Mutations in a nanobody designed against RelE

The target was the mRNA-degrading endonuclease RelE of the RelBE toxin-antitoxin system from Actinomycetes.

Target sequence: MSDERLWRVELTSPAIRDLGRIPPRYASAIVEFLTAVLPIDPPRMGKPMHNELEGLQGARRGDYRVLYRIDQEQNALFVIRIDHCGRIYRTR

Starting nanobody, numbered sequentially along the chain: EVQLVESGGGLVQAGGSLRLSCAASGSTSSSNISRWYRQAPGKQRELVASILNGRIPYYVDSVKGRFTISRDNAENTLYLQMNSLKPEDTAVYYCWDLPGRYGGRAYWGQGTQVTVSS

Predicted complex (target, then binder):
Amino acid sequence: MSDERLWRVELTSPAIRDLGRIPPRYASAIVEFLTAVLPIDPPRMGKPMHNELEGLQGARRGDYRVLYRIDQEQNALFVIRIDHCGRIYRTR
Amino acid sequence: EVQLVESGGGLVQAGGSLRLSCAASGSTSSSNISRWYRQAPGKQRELVASILNGRIPYYVDSVKGRFTISRDNAENTLYLQMNSLKPEDTAVYYCWDLPGRYGGRAYWGQGTQVTVSS
Repeated sequence: MSDERLWRVELTSPAIRDLGRIPPRYASAIVEFLTAVLPIDPPRMGKPMHNELEGLQGARRGDYRVLYRIDQEQNALFVIRIDHCGRIYRTR
Repeated sequence: EVQLVESGGGLVQAGGSLRLSCAASGSTSSSNISRWYRQAPGKQRELVASILNGRIPYYVDSVKGRFTISRDNAENTLYLQMNSLKPEDTAVYYCWDLPGRYGGRAYWGQGTQVTVSS
């Protein structure tokens, strides 16, 4: 019951700056996701990205996408970017 | 291998303040994620606050604006500054830490009692 296995979470400098540009209410929800949800099972919590983002995972929290890299050897995930995935990337 | 010891709990009047500390021993690595939980009698243990990489905090709604989580990496100590305390804050407070190296295992402290009287 107390032996929960978790992945470490590391933020790159760009990801930290991305959080700083996000309104506090939404940034708080993203931090909850990064600390309480994503560390449980990073491969399952997102999906593989393609093309210029090959090798990264993407997970959605509200209107924001968390881009991260999984390092199995270190048992860690590295958050690369946090960007808005809203209406700009949808065809309508 | 890592031991967490909470301190700073006690009896305080409503509206008062307490500062909880959680000292880590046995490891020199920095914390990756640290949390404070609390458990009131007859209730489940609940998250109060988290801090990521010693710098990015998260708070549950019931404590926002009243509690401040922080970490002193040089002392390997996690803090919870609790202001404007209410009787509803009465609980045993536990610290929790996921170390920055050799990840995968988190550690719990033994808890410290906080009692807020009317």

All structures and binding changes described here were computed predictions, not laboratory measurements.

Step 1 changed Gly104 to Arg and Ala106 to Thr, both in the binder's CDR3. The variant was predicted to gain affinity and became the template. Arg104 kept the glycine's backbone hydrogen bond with target Leu6 and added packing against target Arg5 and Asn75. Whereas Ala106 had only grazed target Glu4, Thr106 hydrogen-bonded to its backbone and lay against Leu6. Binder Leu98 and Gly103 also picked up contacts with target Arg8. The gain plausibly came from fastening CDR3 along the target's N-terminal segment.

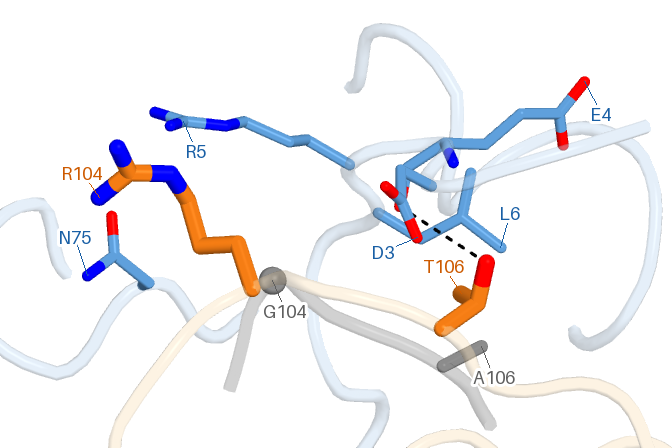
Gly104 to Arg and Ala106 to Thr near target Glu4, Arg5, Leu6 and Asn75, with old side chains gray, new ones orange and target residues blue. Only one of the repeated predictions is pictured each time, with dashes for its possible hydrogen bonds; some don't hold up in repeat predictions, and the text doesn't count them.

Step 2 changed Leu52 to Tyr in CDR2 and Gly100 to Arg in CDR3. The pair was flagged as probably much looser than the template and was dropped. Leu52 had rested against target Val9, Leu11 and Thr35, and the Gly100 backbone had hydrogen-bonded to target Arg8. The variant could not be placed reliably. Tyrosine may have crowded a largely nonpolar patch, or the new arginine may have been repelled by Arg8.

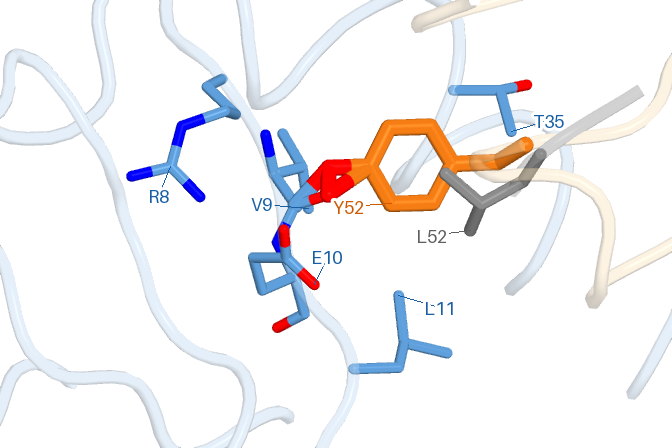
Leu52 to Tyr, with target Val9, Leu11 and Thr35.

Step 3 changed Ile33 to Val in CDR1 and Ile56 to Asp in CDR2. This form of the binder was modelled to grip the target far less tightly and was set aside. Ile33 had touched target Thr35, and Ile56 had covered target Leu11 and Val31. No dependable complex emerged. Burying a carboxylate against hydrophobic side chains is costly, which made Asp56 a likely cause, although the shorter Val33 may have contributed.

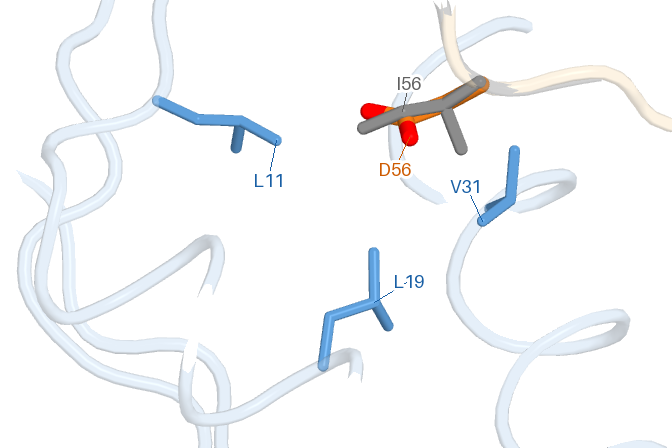
Ile56 to Asp, overlaid on the template's pose, with target Leu11, Leu19 and Val31.

Step 4 changed Tyr102 to Ile and Arg104 back to Gly in CDR3. The variant was expected to keep about the same affinity, and the template was retained. Tyr102 had only brushed target Arg8, and Ile102 made no lasting contact. Gly104 preserved the backbone bond with target Leu6 but gave up the packing on Arg5 and Asn75, while binder Leu98 and Gly103 lost their contacts with Arg8. The Arg104 side chain thus appeared dispensable, hinting that Thr106 mattered more in step 1, unless Ile102 had offset a loss.

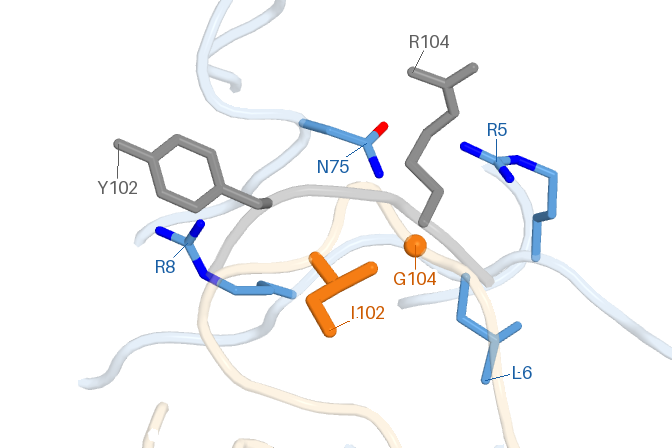
Arg104 to Gly and Tyr102 to Ile, with target Arg5, Leu6, Arg8 and Asn75.

Step 5 changed Tyr58 to Arg in CDR2 and Pro99 to Tyr in CDR3. The combination was judged likely to bind far more loosely and was not kept. Tyr58 had lain against Ser28 and Glu32 on a target helix, while Pro99 made only marginal contact with target Arg8. The variant's position was uncertain. Arginine could in principle pair with Glu32, but losing the flat aromatic ring, or the proline's restraint on the loop, may have cost more.

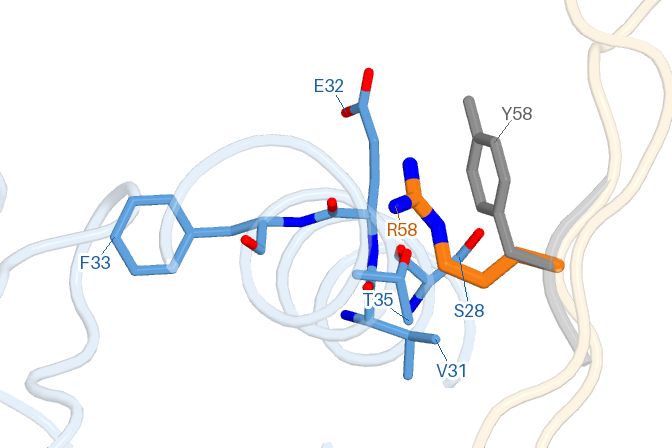
Tyr58 to Arg, overlaid on the template's pose, with target Ser28, Val31 and Glu32.

Step 6 changed Asn32 to Phe in CDR1 and Tyr102 to Ala in CDR3. This binder was predicted to hold the target much less tightly and was discarded. Asn32 had nestled against target Arg8 and Val9, hydrogen-bonding to the Val9 backbone and to Glu10. No credible binding geometry was found. Phenylalanine cannot form those side-chain bonds, and since Tyr102 was peripheral, the loss of Asn32 seemed the likelier explanation.

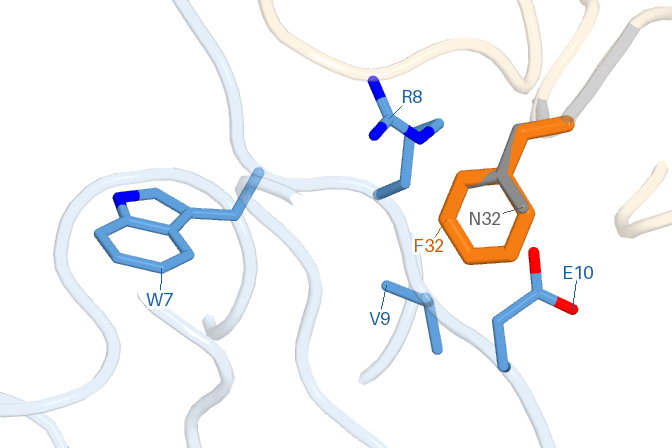
Asn32 to Phe, overlaid on the template's pose, with target Arg8, Val9 and Glu10.

Step 7 changed Gly100 and Arg101, both in CDR3, to Trp. The variant was predicted to lose much of its affinity and was not carried forward. Trp100 packed against target Arg8 and Glu10, and the backbone bond to Arg8 passed from position 100 to Trp101. Binder Arg104 gained contact with target Trp7. However, binder Asn32 lost its bond to Glu10, and binder Asn53 switched from the target Val9 backbone to Glu10. The large rings may have disturbed the fit along this strand, but the contacts alone did not explain so large a drop.

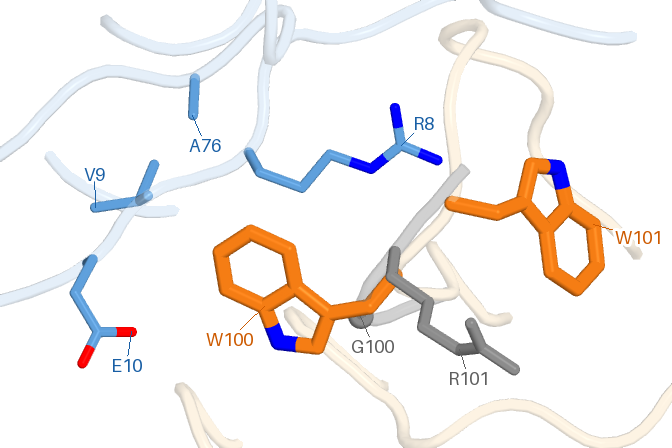
Gly100 to Trp and Arg101 to Trp, with target Arg8, Val9 and Glu10.

Step 8 changed Asn32 to Thr and Arg35 to Lys in CDR1. The pair was flagged as probably far looser, leaving the template unchanged. Asn32 had bonded to target Val9 and Glu10, and Arg35 to the backbone of target Thr35. The variant had no well-defined placement. Although both mutations were conservative, threonine lacks the reach of asparagine's amide and lysine lacks arginine's planar set of donors, so either bonding geometry may have been lost.

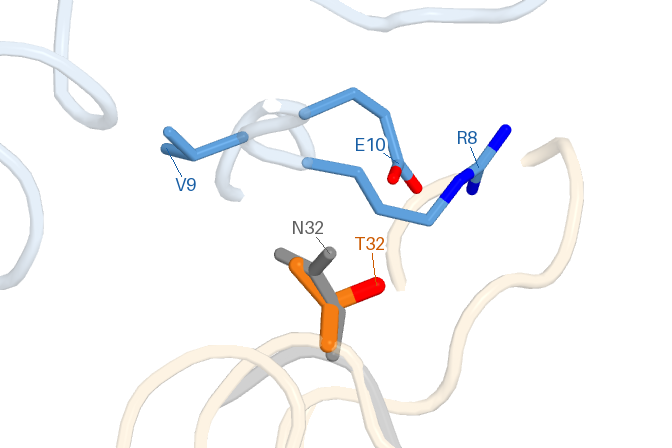
Asn32 to Thr, overlaid on the template's pose, with target Arg8, Val9 and Glu10.

Step 9 changed Asn32 to Tyr in CDR1 and Thr106 back to Ala in CDR3. The modelled grip on the target was much weaker, and the variant was dropped. The mutations removed the amide that bonded to target Val9 and Glu10 and the threonine that engaged target Glu4 and Leu6. The complex could not be modelled with confidence. Because the starting design had been accommodated with Ala106, the bulky Tyr32 was the more probable cause.

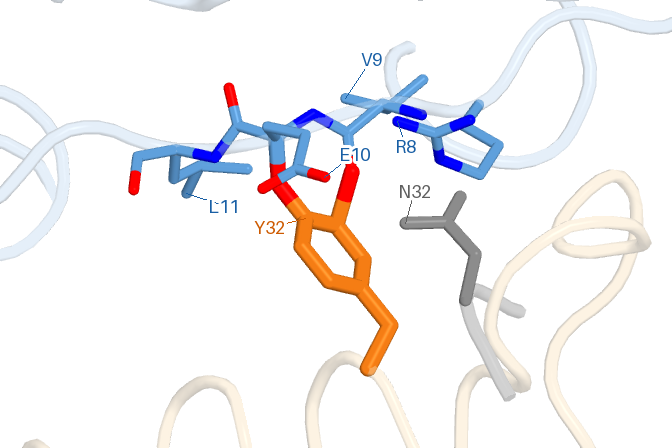
Asn32 to Tyr, with target Arg8, Val9, Glu10 and Leu11.

Step 10 changed Ile33 to Tyr in CDR1 and Arg104 to Ile in CDR3. The variant was expected to lose affinity heavily and was set aside. Ile33 had packed against target Thr35, and Arg104 had lain along target Arg5 and Asn75 with its backbone bonded to Leu6. No reliable arrangement was obtained. Since glycine had been tolerated at 104, lost arginine contacts seemed an insufficient explanation. Tyr33 may have been too large, or the branched Ile104 may have hindered the backbone pairing.

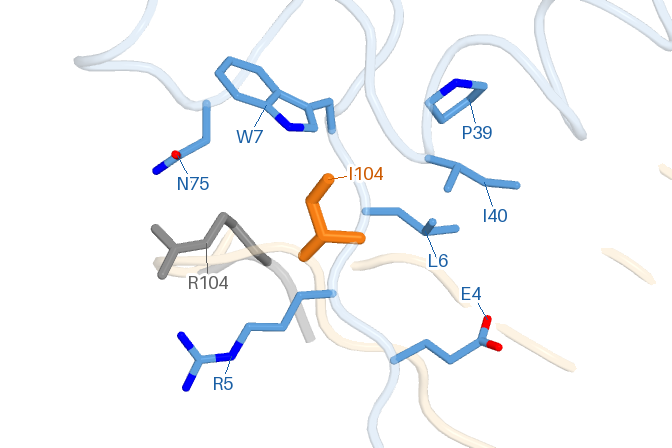
Arg104 to Ile, overlaid on the template's pose, with target Arg5, Leu6 and Asn75.

Step 11 changed Asn32 to Asp in CDR1 and Leu52 to Thr in CDR2. The pair was rated as probably much looser than the template and was not kept. The new contacts could not be established. Aspartate matches asparagine in size but cannot donate the same hydrogen bonds, and it would bring a negative charge close to target Glu10. Threonine would offer less nonpolar surface than Leu52 had to target Val9, Leu11 and Thr35.

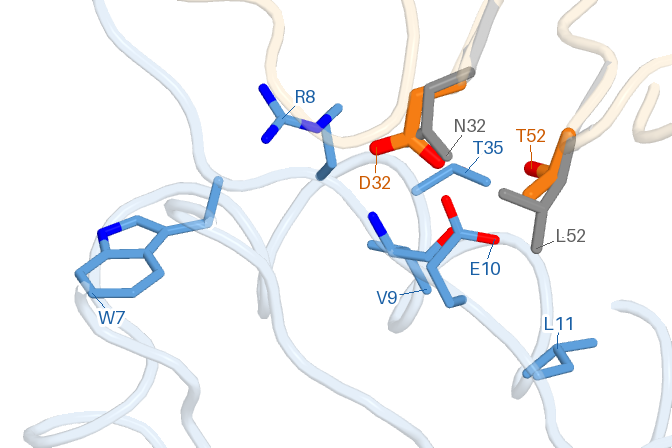
Asn32 to Asp and Leu52 to Thr, overlaid on the template's pose, with target Val9, Glu10, Leu11 and Thr35.

Step 12 changed Arg35 to Pro in CDR1 and Arg101 to Gly in CDR3. This form was computed to grip far less tightly and was discarded. Arg35 had bonded to the backbone of target Thr35, and Arg101 had grazed target Arg8. The binder adopted a different pose in which neither new residue made steady contact. Proline removed the arginine's hydrogen-bond donors and may also have distorted the nanobody's own strand.

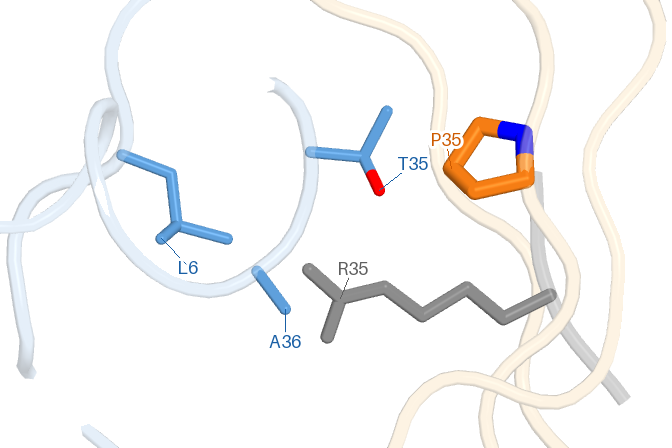
Arg35 to Pro, with target Leu6, Thr35 and Ala36.

Step 13 changed Asn32 to Gln in CDR1 and Leu52 to Tyr in CDR2. A large loss of affinity was predicted, and the template stood. The variant could not be positioned with any certainty. Glutamine retained the amide, but its extra methylene may have misaligned it with the target Val9 backbone. Tyr52 had also featured in step 2, consistent with a poor fit against target Val9, Leu11 and Thr35, although neither step tested it alone.

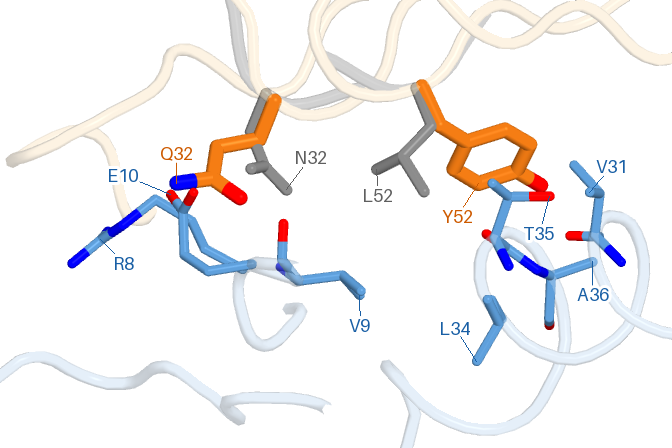
Leu52 to Tyr and Asn32 to Gln, overlaid on the template's pose, with target Val9, Glu10, Leu34 and Thr35.

Step 14 changed Ile33 to Thr in CDR1 and Gly103 to Ala in CDR3. The pair was flagged as probably far looser and was not carried forward. Thr33 did not maintain the isoleucine's contact with target Thr35. Ala103 packed against target Arg8 in place of the glycine's backbone bond. Binder Leu98 lost its packing on target Leu6, Arg104 its backbone bond with Leu6, and Thr106 a bond to the target Glu4 backbone. These losses suggested that CDR3 had slipped along the N-terminal segment, though either mutation could have been responsible.

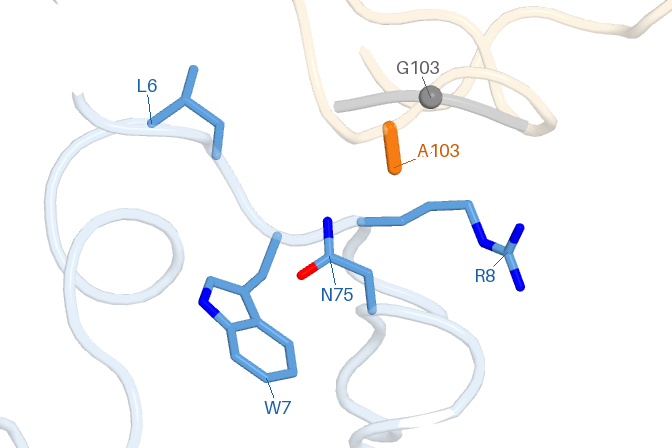
Gly103 to Ala, with the template overlaid on the variant's pose, beside target Leu6, Trp7 and Arg8.

Step 15 changed Leu98 to Phe and Tyr102 to Ala in CDR3. This form was predicted to grip the target more tightly and became the template. Leu98 had packed against target Leu6 and Arg8, and Phe98 extended that contact to Trp7. Ala102 made no steady contact. Binder Asn53 replaced Asn32 in bonding to target Glu10, Gly103 lost its bond to target Arg8, and binder Arg101 sat near the like charge of Arg8. Broader packing by the phenyl ring was the most plausible source of the gain, although the mutations were not separated.

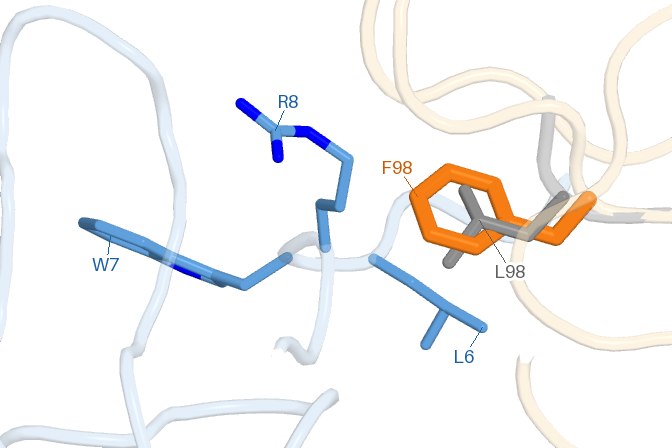
Leu98 to Phe, with target Leu6, Trp7 and Arg8.

Step 16 changed Leu52 to Ser and Ile56 to Met in CDR2. The variant was predicted to lose much of the new template's affinity and was dropped. Leu52 had covered target Val9, Leu11 and Thr35, and Ile56 had contacted target Leu19 and Val31. The binder moved to another pose, with neither replacement steadily engaged. A small polar serine and a flexible methionine probably could not reproduce the close hydrophobic fit.

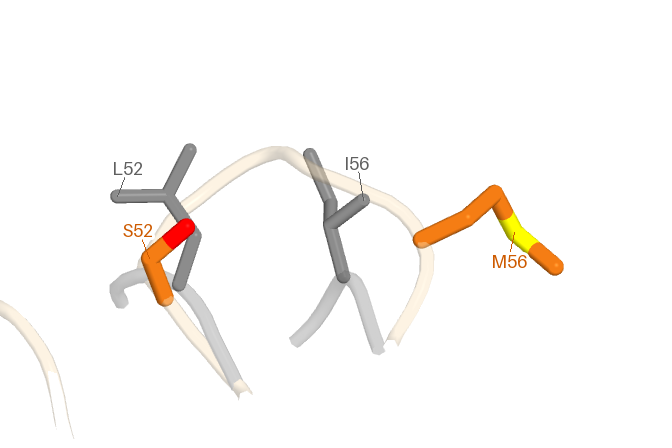
Leu52 to Ser and Ile56 to Met, with the template overlaid on the variant's pose and no target residue close enough to draw.

Step 17 changed Asn32 to Tyr in CDR1 and Gly100 to Leu in CDR3. The pair was judged likely to be much looser than the template and was not kept. Asn32 had still bonded to the target Val9 backbone, and Gly100 to target Arg8. No trustworthy complex resulted. Both mutations added bulk where small residues had approached the target strand closely, and either may have prevented that approach.

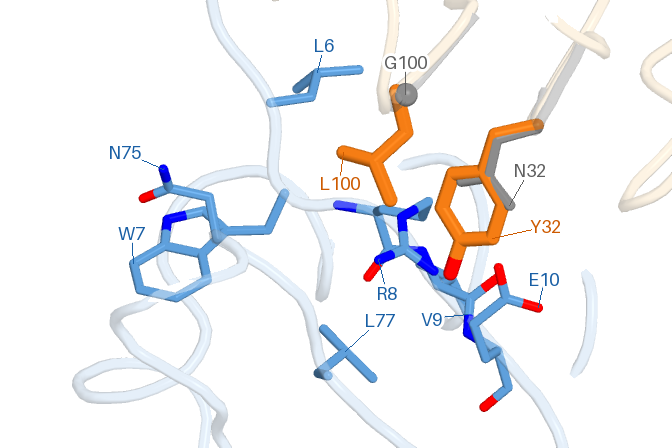
Asn32 to Tyr and Gly100 to Leu, overlaid on the template's pose, with target Arg8, Val9 and Glu10.

The best design was the step 15 template, carrying Leu98 to Phe, Tyr102 to Ala, Gly104 to Arg and Ala106 to Thr. It was predicted to bind far better than the starting nanobody, with a confidently modelled interface.

Final sequence: EVQLVESGGGLVQAGGSLRLSCAASGSTSSSNISRWYRQAPGKQRELVASILNGRIPYYVDSVKGRFTISRDNAENTLYLQMNSLKPEDTAVYYCWDFPGRAGRRTYWGQGTQVTVSS

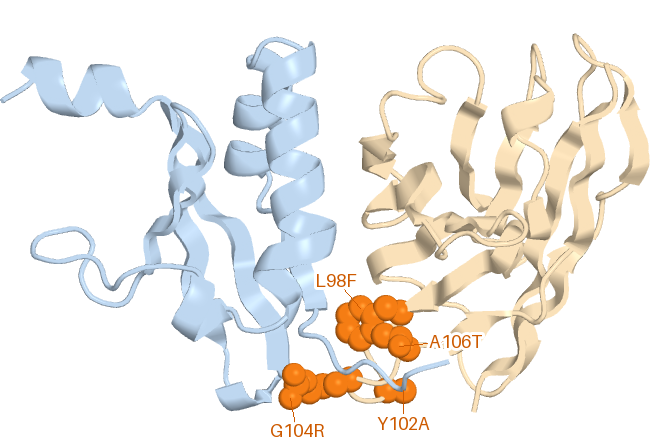
The final complex, with the target pale blue, the binder pale orange and side chains that differ from the start shown as orange spheres.

Overall, the predictions favored a binder whose CDR3 followed the target from Glu4 to Arg8. Binder Trp96 and Phe98 supplied aromatic packing on target Leu6, with Phe98 also reaching Trp7 and Arg8. Thr106 bonded to the target Glu4 backbone, and position 104 paired with Leu6 through its own backbone as either arginine or glycine. Position 102 appeared to need no large side chain. Along the target strand, the preferred binder residues were a small neutral amide at 32 for the Val9 backbone and glycine at 100 beside Arg8. Target Glu10 was met in the final model by binder Asn53 and by a salt bridge from Arg101.

Against the target's helices and the adjoining Val9 and Leu11, the predictions favored medium-sized aliphatic residues at binder positions 33, 52 and 56, together with Tyr58 on target Ser28 and Glu32 and Arg35 bonded to the target Thr35 backbone. They disfavored shrinking, enlarging or adding polarity to those aliphatic residues, replacing Asn32, Arg35 or Tyr58, and adding side chains at Gly100 or Gly103. Because every step paired two mutations, these preferences were inferences, best supported at binder positions 32, 33, 52 and 100, where varied replacements all accompanied large predicted losses.